Nanobody variants against an Activator of Hsp90 ATPase homologue 1/2-like protein

The target is an Activator of Hsp90 ATPase homologue 1/2-like C-terminal domain-containing protein from Bacteroidota.

Target sequence: MTNNIGLTKDAGWQFGVRKTLPMKLETLWETFFSDRGLPYWNEGIDEDFSTFKEYSHIRTKWRHKDFTEDANLQIRFIPSKNKDKTTISFHVDKLKNESQREVAGKYWSKVIEDLKLLLET

Starting nanobody, numbered sequentially: QVQLVETGGGLVQPGGSLRLSCAASGFTFRFSFIGWARQVPGKGLEWVSRISVKGNINYQDSVKGRFTISRDNAKSTVYLQMNSLKPEDTAVYYCAKYYNEDSDLIDLWGQGTQVTVSS

Predicted complex (target, then binder):
């Protein structure tokens, strides 16, 4: 029996992934929103953000090419206490089923890995 | 190169109008919190107007109703339409990139453009 790991009563199917990177908050944020960073994550994103809090987080709609409806996306940037590292966190909810959760999980996990490679160069 | 370049200043009589423009380059303008600040002779730098990424607009009380800020993300340009100008509006006007909506901290500003309101 497969466990419904990504399901909660309040949010439907959901997925989260995070990565801590060795860079300051402002540098990561500015790179993420730059012409260099945008192509790694911007596909399917509604740029009419429901929340845009500079150097903190965004909330918006996101739709994978295989979806017929939007999911909710939050991207959050969390600086370490010493401010030498920053965690970027992707959270997706309002997914319709386990199949969509798996698709979203693979998608955003790849986004994180590609961003890591960008930042290492 | 990250730059903000102001134009449109000049000498105008009281009651007149000017339109300032600010061209931005070297950063992604549509994700920036942009506005105007001014340095009045004998005083420090004070904010004038700001427009957020989501389009929320704020004005200093002394210019409210007379000045109008707008932005054109396609042209990476912010504007300040200044109407009903008064001698106390005489200042060097700076285009400014603000850190966030919660503070008056300015990340970047340009060289400034002089506005002089005098008979």
């Amino acid at each position: 029996m497969t466990n419904n790991i990504g399901l909660t009563k309040d949010a439907g199917w959901q997925f989260g992934v995070r990565k801590t990177l060795p860079m300051k908050l402002e540098t990561l944020w500015e790179t993420f929103f730059s012409d260099r960073g945008l192509p790694y994550w911007n596909e399917g994103i509604d740029e009419d953000f429901s929340t845009f809090k500079e150097y903190s987080h965004i909330r918006t709609k996101w739709r994978h090419k295989d979806f017929t409806e939007d999911a909710n996306l939050q991207i959050r940037f969390i600086p370490s206490k010493n401010k030498d590292k920053t965690t970027i966190s992707f959270h997706v909810d309002k997914l319709k089923n386990e199949s969509q959760r798996e698709v979203a999980g693979k998608y955003w996990s790849k986004v994180i890995e590609d961003l890591k490679l960008l930042l290492e160069t | 190169q990250v730059q903000l370049v102001e134009t449109g200043g000049g000498l105008v009589q009281p009651g007149g109008s000017l339109r300032l423009s600010c061209a931005a380059s070297g950063f992604t303008f549509r994700f920036s919190f942009i506005g105007w600040a001014r340095q009045v002779p004998g005083k420090g730098l004070e904010w004038v107007s700001r427009i957020s990424v989501k389009g929320n607009i704020n004005y200093q009380d002394s210019v409210k109703g007379r000045f109008t800020i707008s932005r054109d993300n396609a042209k990476s340009t912010v504007y300040l339409q200044m109407n009903s100008l008064k001698p106390e509006d005489t200042a060097v006007y700076y285009c400014a990139k603000y850190y966030n909506e919660d503070s008056d901290l300015i990340d970047l500003w340009g060289q400034g453009t002089q506005v002089t309101v005098s008979s």

All structures and binding outcomes described here are predictions, with no affinity measurements behind them.

Trial 1 changes binder Lys54 to Val in CDR2, with Asn100 to His and Asp102 to Trp in CDR3, and predicted affinity decreases sharply. In the parent, Lys54 hydrogen bonds to the backbone of target Phe49 and Ser50, Asn100 rests against target Glu54, and Asp102 forms a salt bridge with target Lys53. The variant has no reliable bound model, and the three effects cannot be separated.

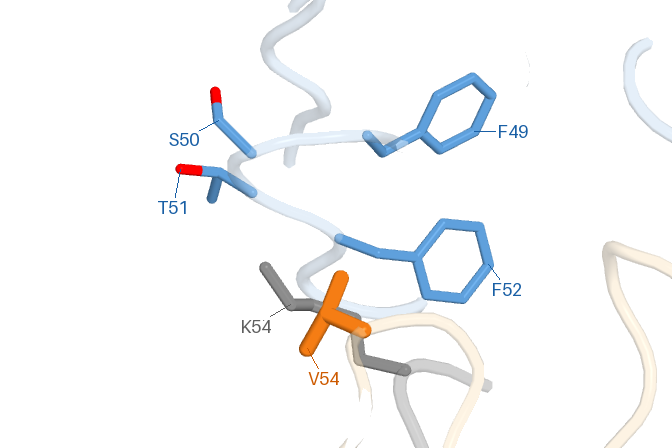
Binder Lys54 to Val, with the old side chain gray, the new one orange, and target Phe49, Ser50, Thr51 and Phe52 blue. In every panel, a dashed line is a polar contact in that particular model; only those that persist from model to model count as bonds in the text.

Trial 2, Val53 to Ile in CDR2 with Asn100 to Ser, greatly underperforms in silico. Binder Val53 lies against Phe52 on a target strand, and the variant cannot be placed with confidence. A longer side chain may crowd that ring, or serine may be too short to reach target Glu54.

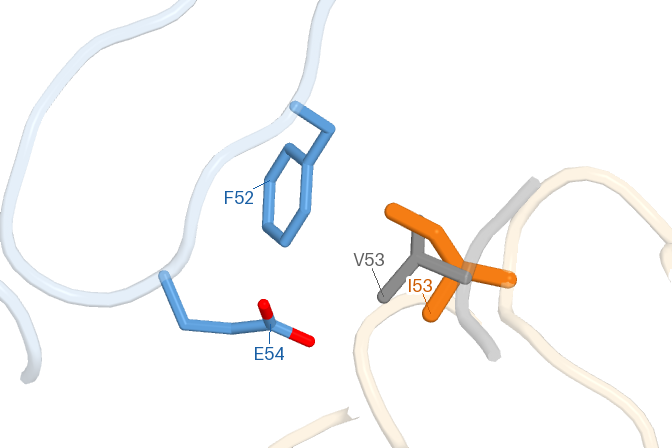
Binder Val53 to Ile beside target Phe52 and Glu54.

Trial 3 combines Thr28 to Ser and Phe33 to Lys in CDR1 with Asn100 to Arg, and is predicted to impair binding severely. Binder Thr28 hydrogen bonds to the backbone of target Phe33, while the binder's own Phe33 only grazes target Glu54. Both new positive charges replace residues near that glutamate, yet no convincing complex emerges.

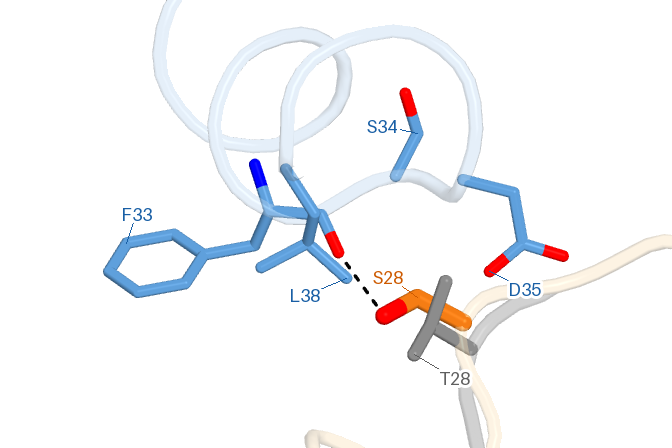
Binder Thr28 to Ser near target Phe33, Ser34, Asp35 and Leu38.

In trial 4, Arg30 to Lys in CDR1, Asn56 to Asp in CDR2 and Asn100 to Ser are expected to reduce affinity greatly. Binder Arg30 forms a salt bridge with Glu47 in a target loop, whereas Asn56 makes no lasting contact. The variant's placement is uncertain. Every trial so far alters Asn100, which makes it a suspect, although none isolates it.

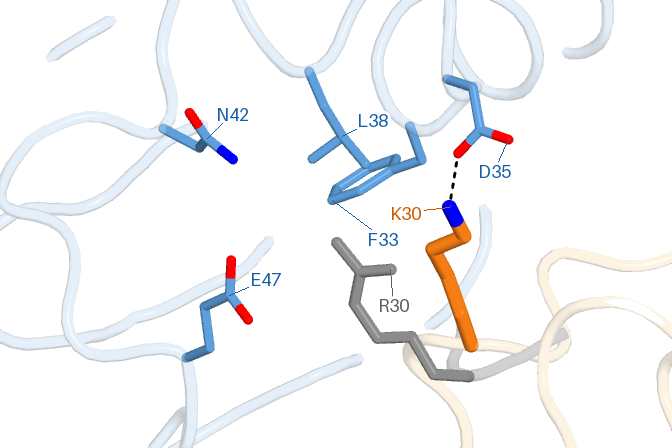
Binder Arg30 to Lys among target Phe33, Asp35, Leu38, Asn42 and Glu47.

Trial 5 changes binder Phe33 to Thr, and predicted affinity increases. Where the ring only brushes target Glu54, threonine makes hydrogen bonds to it, including one involving backbone. A small hydroxyl side chain probably suits this acidic loop residue better. A close approach between like charges, binder Asp107 and target Glu30, also disappears. This variant becomes the parent.

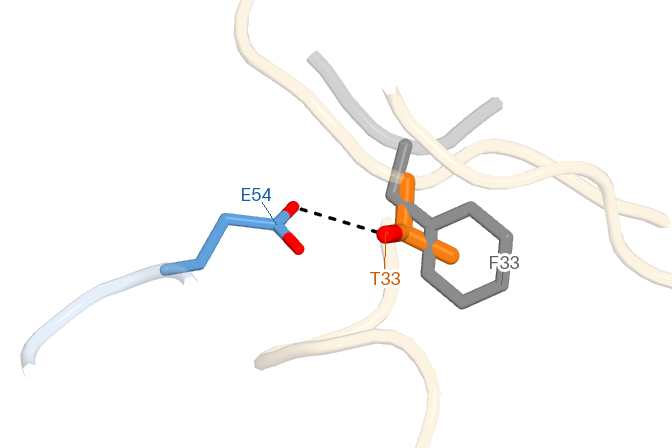
Binder Phe33 to Thr beside target Glu54.

Trial 6, Asn100 to Thr, underperforms the parent in silico. Threonine keeps the contact with target Glu54 and adds one with target Tyr55, and binder Lys54 gains a salt bridge to target Asp48. These added contacts do not explain the decline.

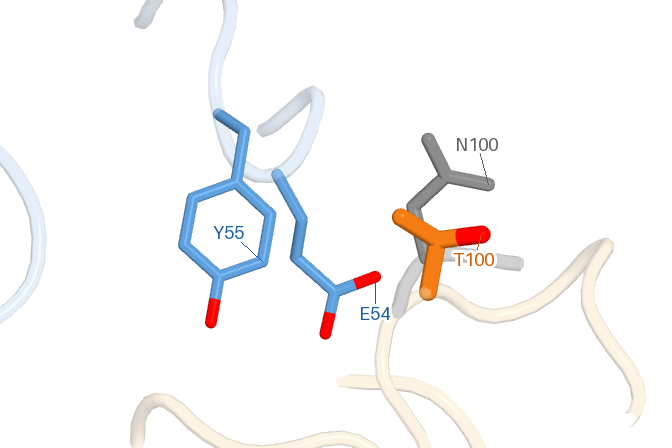
Binder Asn100 to Thr with target Glu54 and Tyr55.

Trial 7 pairs Thr28 to Tyr with Tyr99 to Arg in CDR3, and predicted affinity decreases steeply. In the parent, Tyr99 hydrogen bonds to Glu26 on a target helix and lies against both that residue and target Tyr55. The variant yields no dependable pose. Arginine could in principle pair with the glutamate but may replace the ring poorly, and tyrosine may be too bulky at binder position 28.

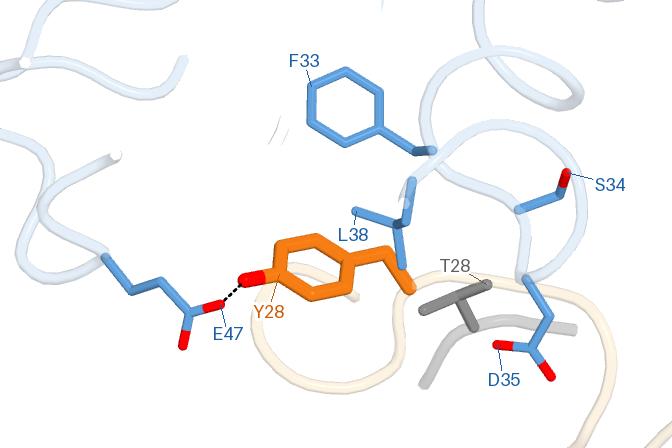
Binder Thr28 to Tyr near target Phe33, Ser34, Asp35, Leu38 and Glu47.

Trial 8, Tyr99 to Pro, is predicted to impair binding severely. No credible complex is found. Proline offers neither the aromatic ring nor the hydroxyl that engage target Tyr55 and Glu26, and its restricted backbone may also distort CDR3.

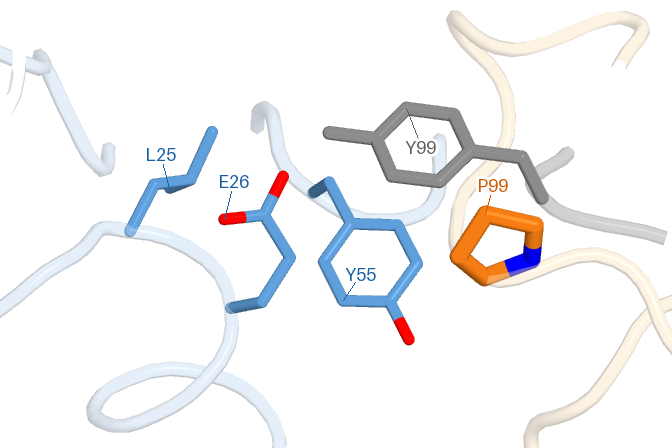
Binder Tyr99 to Pro, overlaid on the parent's pose, with target Leu25, Glu26 and Tyr55.

Trial 9 changes Val53 to Ala and is expected to reduce affinity greatly. In this parent the valine touches target Phe52 and Glu54, and the alanine variant has no well-defined position on the target. So large an effect from so small a truncation suggests that valine fills a close-fitting space beside the aromatic ring.

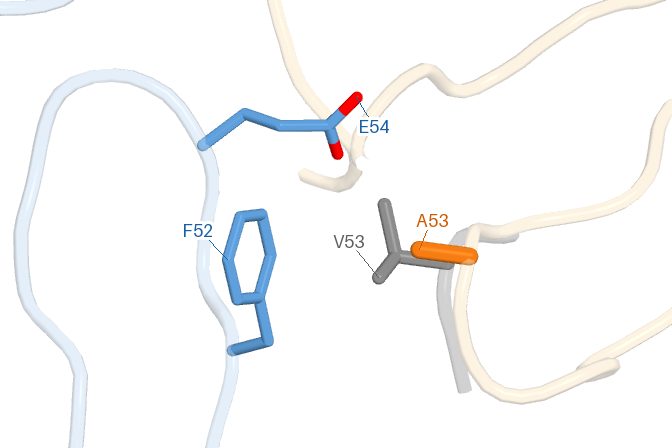
Binder Val53 to Ala, overlaid on the parent's pose, with target Phe52 and Glu54.

With Tyr99 to Phe in trial 10, predicted affinity decreases. The ring still meets target Tyr55, but the hydrogen bond and packing with target Glu26 are gone. The penalty is milder than with proline, which suggests that both the ring and the hydroxyl contribute.

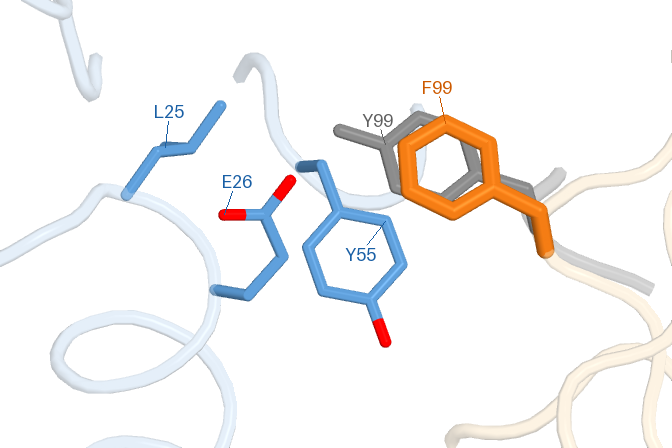
Binder Tyr99 to Phe beside target Leu25, Glu26 and Tyr55.

Trial 11 combines Asn56 to Asp with Ile106 to Met and Asp107 to Leu in CDR3, and is predicted to improve binding. Binder positions 56 and 106 make no persistent contact before or after. Leu107 settles against target Tyr55, which the aspartate hardly reaches, and binder Lys97 gains a salt bridge to target Glu30. Removing a negative charge near this acidic helix plausibly helps, although no change is tested alone. All three are carried forward.

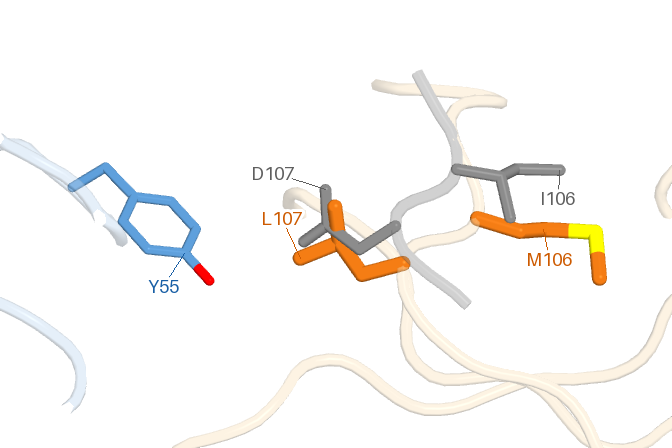
Binder Asp107 to Leu and Ile106 to Met with target Tyr55.

In trial 12, the variant with Arg30 to Leu, Lys97 to Asn and Tyr99 to Trp underperforms by a wide margin in silico. It lacks the charges that pair with target Glu47 and Glu30, as well as the hydroxyl that bonds to target Glu26, and cannot be reliably positioned. Any of these losses could be responsible.

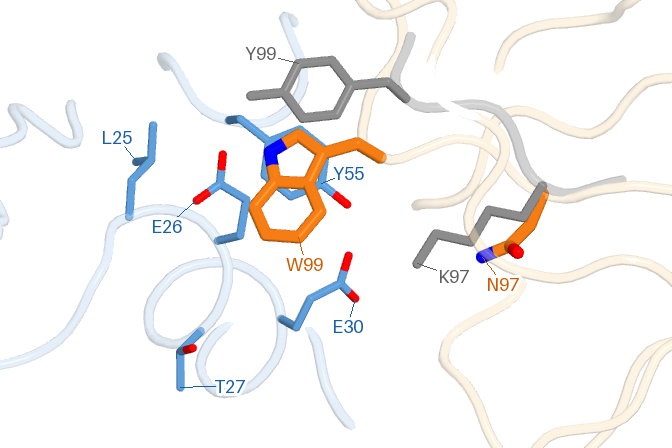
Binder Tyr99 to Trp and Lys97 to Asn, overlaid on the parent's pose, near target Glu26, Glu30 and Tyr55.

Trial 13, Ile34 to Met in CDR1 with Tyr98 to Phe in CDR3, outperforms the parent in silico. Neither position touches the target consistently in either design, so direct contacts do not account for the gain. The changes may act by adjusting the neighbouring binder residues Thr33, Lys97 and Tyr99. Both pass into the new parent.

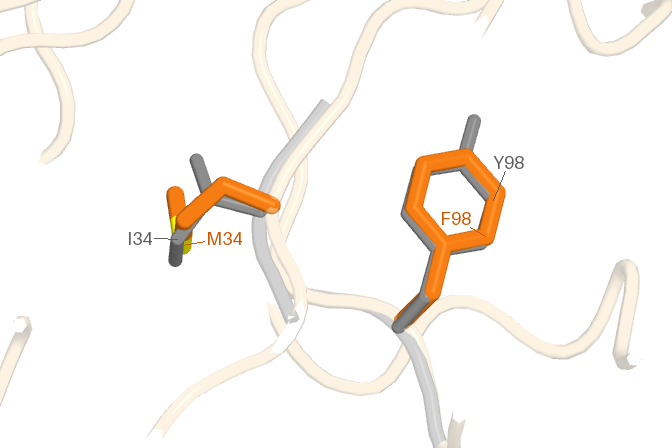
Binder Tyr98 to Phe and Ile34 to Met, with no target residue close enough to draw.

Trial 14 changes Arg30 to Asn and Phe31 to Val in CDR1, and predicted affinity decreases sharply. In the parent, Phe31 nestles among target Phe33, Leu38, Glu47, Phe49 and Phe52, next to the Arg30 salt bridge. The variant gives no trustworthy pose, possibly because it loses both the ring and the charge.

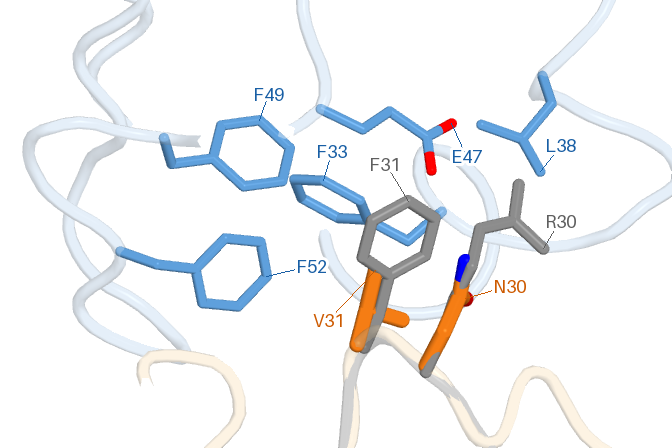
Binder Phe31 to Val and Arg30 to Asn, overlaid on the parent's pose, with target Phe33, Leu38, Glu47, Phe49 and Phe52.

In trial 15, Arg30 to Ser and Lys97 to Pro are predicted to impair binding greatly. Neither replacement can form the parent's salt bridges to target Glu47 and Glu30, and the bound arrangement is unresolved. Proline may also strain the base of CDR3.

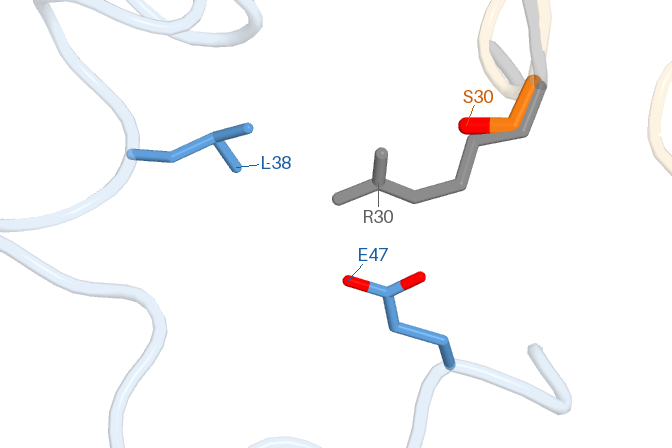
Binder Arg30 to Ser, overlaid on the parent's pose, with target Leu38 and Glu47.

Trial 16, Phe31 to Val alone, is expected to reduce affinity greatly. Valine still reaches target Phe33 and Phe52 but no longer Leu38, Glu47 or Phe49. Binder Thr28 also loses its hydrogen bond, and binder Lys54 and Tyr99 lose packing with target Thr51 and Glu26, respectively. New salt bridges from binder Lys54 to target Asp48 and binder Asp102 to target Lys53 do not compensate. The large ring probably anchors the nanobody in this mostly hydrophobic patch.

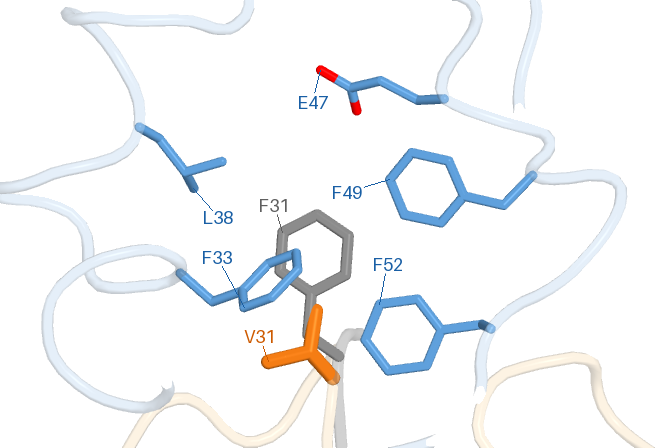
Binder Phe31 to Val among target Phe33, Leu38, Glu47, Phe49 and Phe52.

Trial 17, Arg30 to Lys with Thr33 to Phe, underperforms in silico. Lysine preserves the salt bridge to target Glu47, but phenylalanine replaces the hydrogen bonds to target Glu54 with simple packing. Binder Phe31 loses contact with target Glu47, as does binder Asn100 with target Glu54. Trial 5 points to position 33 as a likely cause, although lysine may contribute.

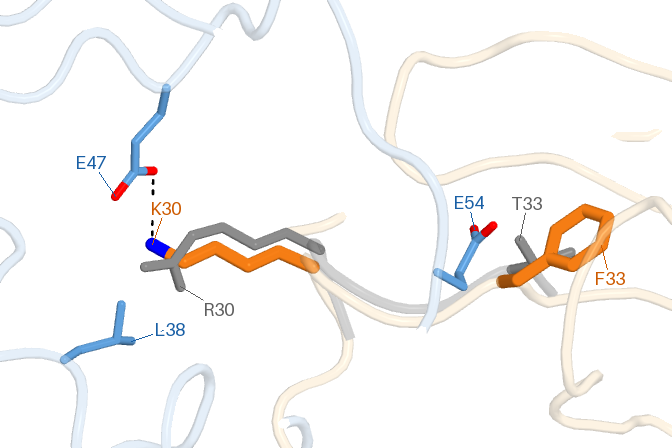
Binder Arg30 to Lys and Thr33 to Phe with target Leu38, Glu47 and Glu54.

The best design overall is the variant from trial 13, which greatly outperforms the starting nanobody in silico and has a confidently modelled interface. It carries Phe33 to Thr, Ile34 to Met, Asn56 to Asp, Tyr98 to Phe, Ile106 to Met and Asp107 to Leu.

Final sequence: QVQLVETGGGLVQPGGSLRLSCAASGFTFRFSTMGWARQVPGKGLEWVSRISVKGDINYQDSVKGRFTISRDNAKSTVYLQMNSLKPEDTAVYYCAKFYNEDSDLMLLWGQGTQVTVSS

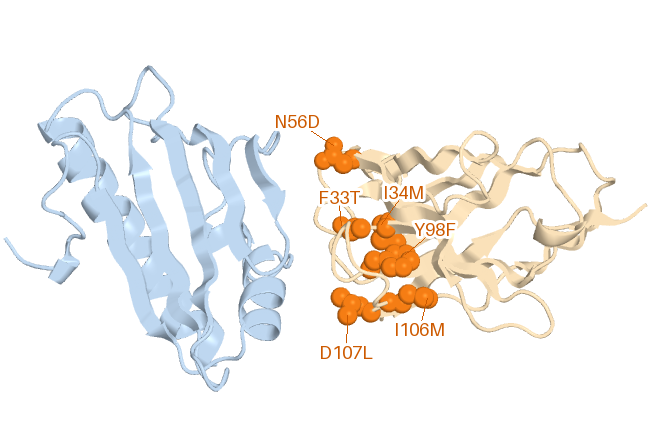
The final complex, with the target pale blue, the binder pale orange and the side chains that differ from the start as orange spheres.

Against this target, the predictions favor a binder with a large aromatic ring at position 31, set among target Phe33, Leu38, Phe49 and Phe52, and a valine at 53 against target Phe52. They also favor hydroxyl side chains facing the target's glutamates: Thr33 for Glu54, and Tyr99 for Glu26, with its ring on target Tyr55. Asparagine is preferred to threonine at binder position 100. Each of these preferences rests on a single change.

Other features are supported only by combined changes or by the modelled contacts. Positive charges at binder positions 30 and 97 pair with target Glu47 and Glu30, binder Thr28 and Lys54 hydrogen bond to the target backbone, and in the final model binder Glu101, rather than Asp102, pairs with target Lys53. Binder Leu107, Met34 and Phe98 accompany predicted gains without being among the final design's main contacts. The predictions argue against shrinking binder residues 31 or 53, placing phenylalanine at 33 or replacing Tyr99, and less directly against removing the positive charges or leaving an acidic side chain near target Glu30.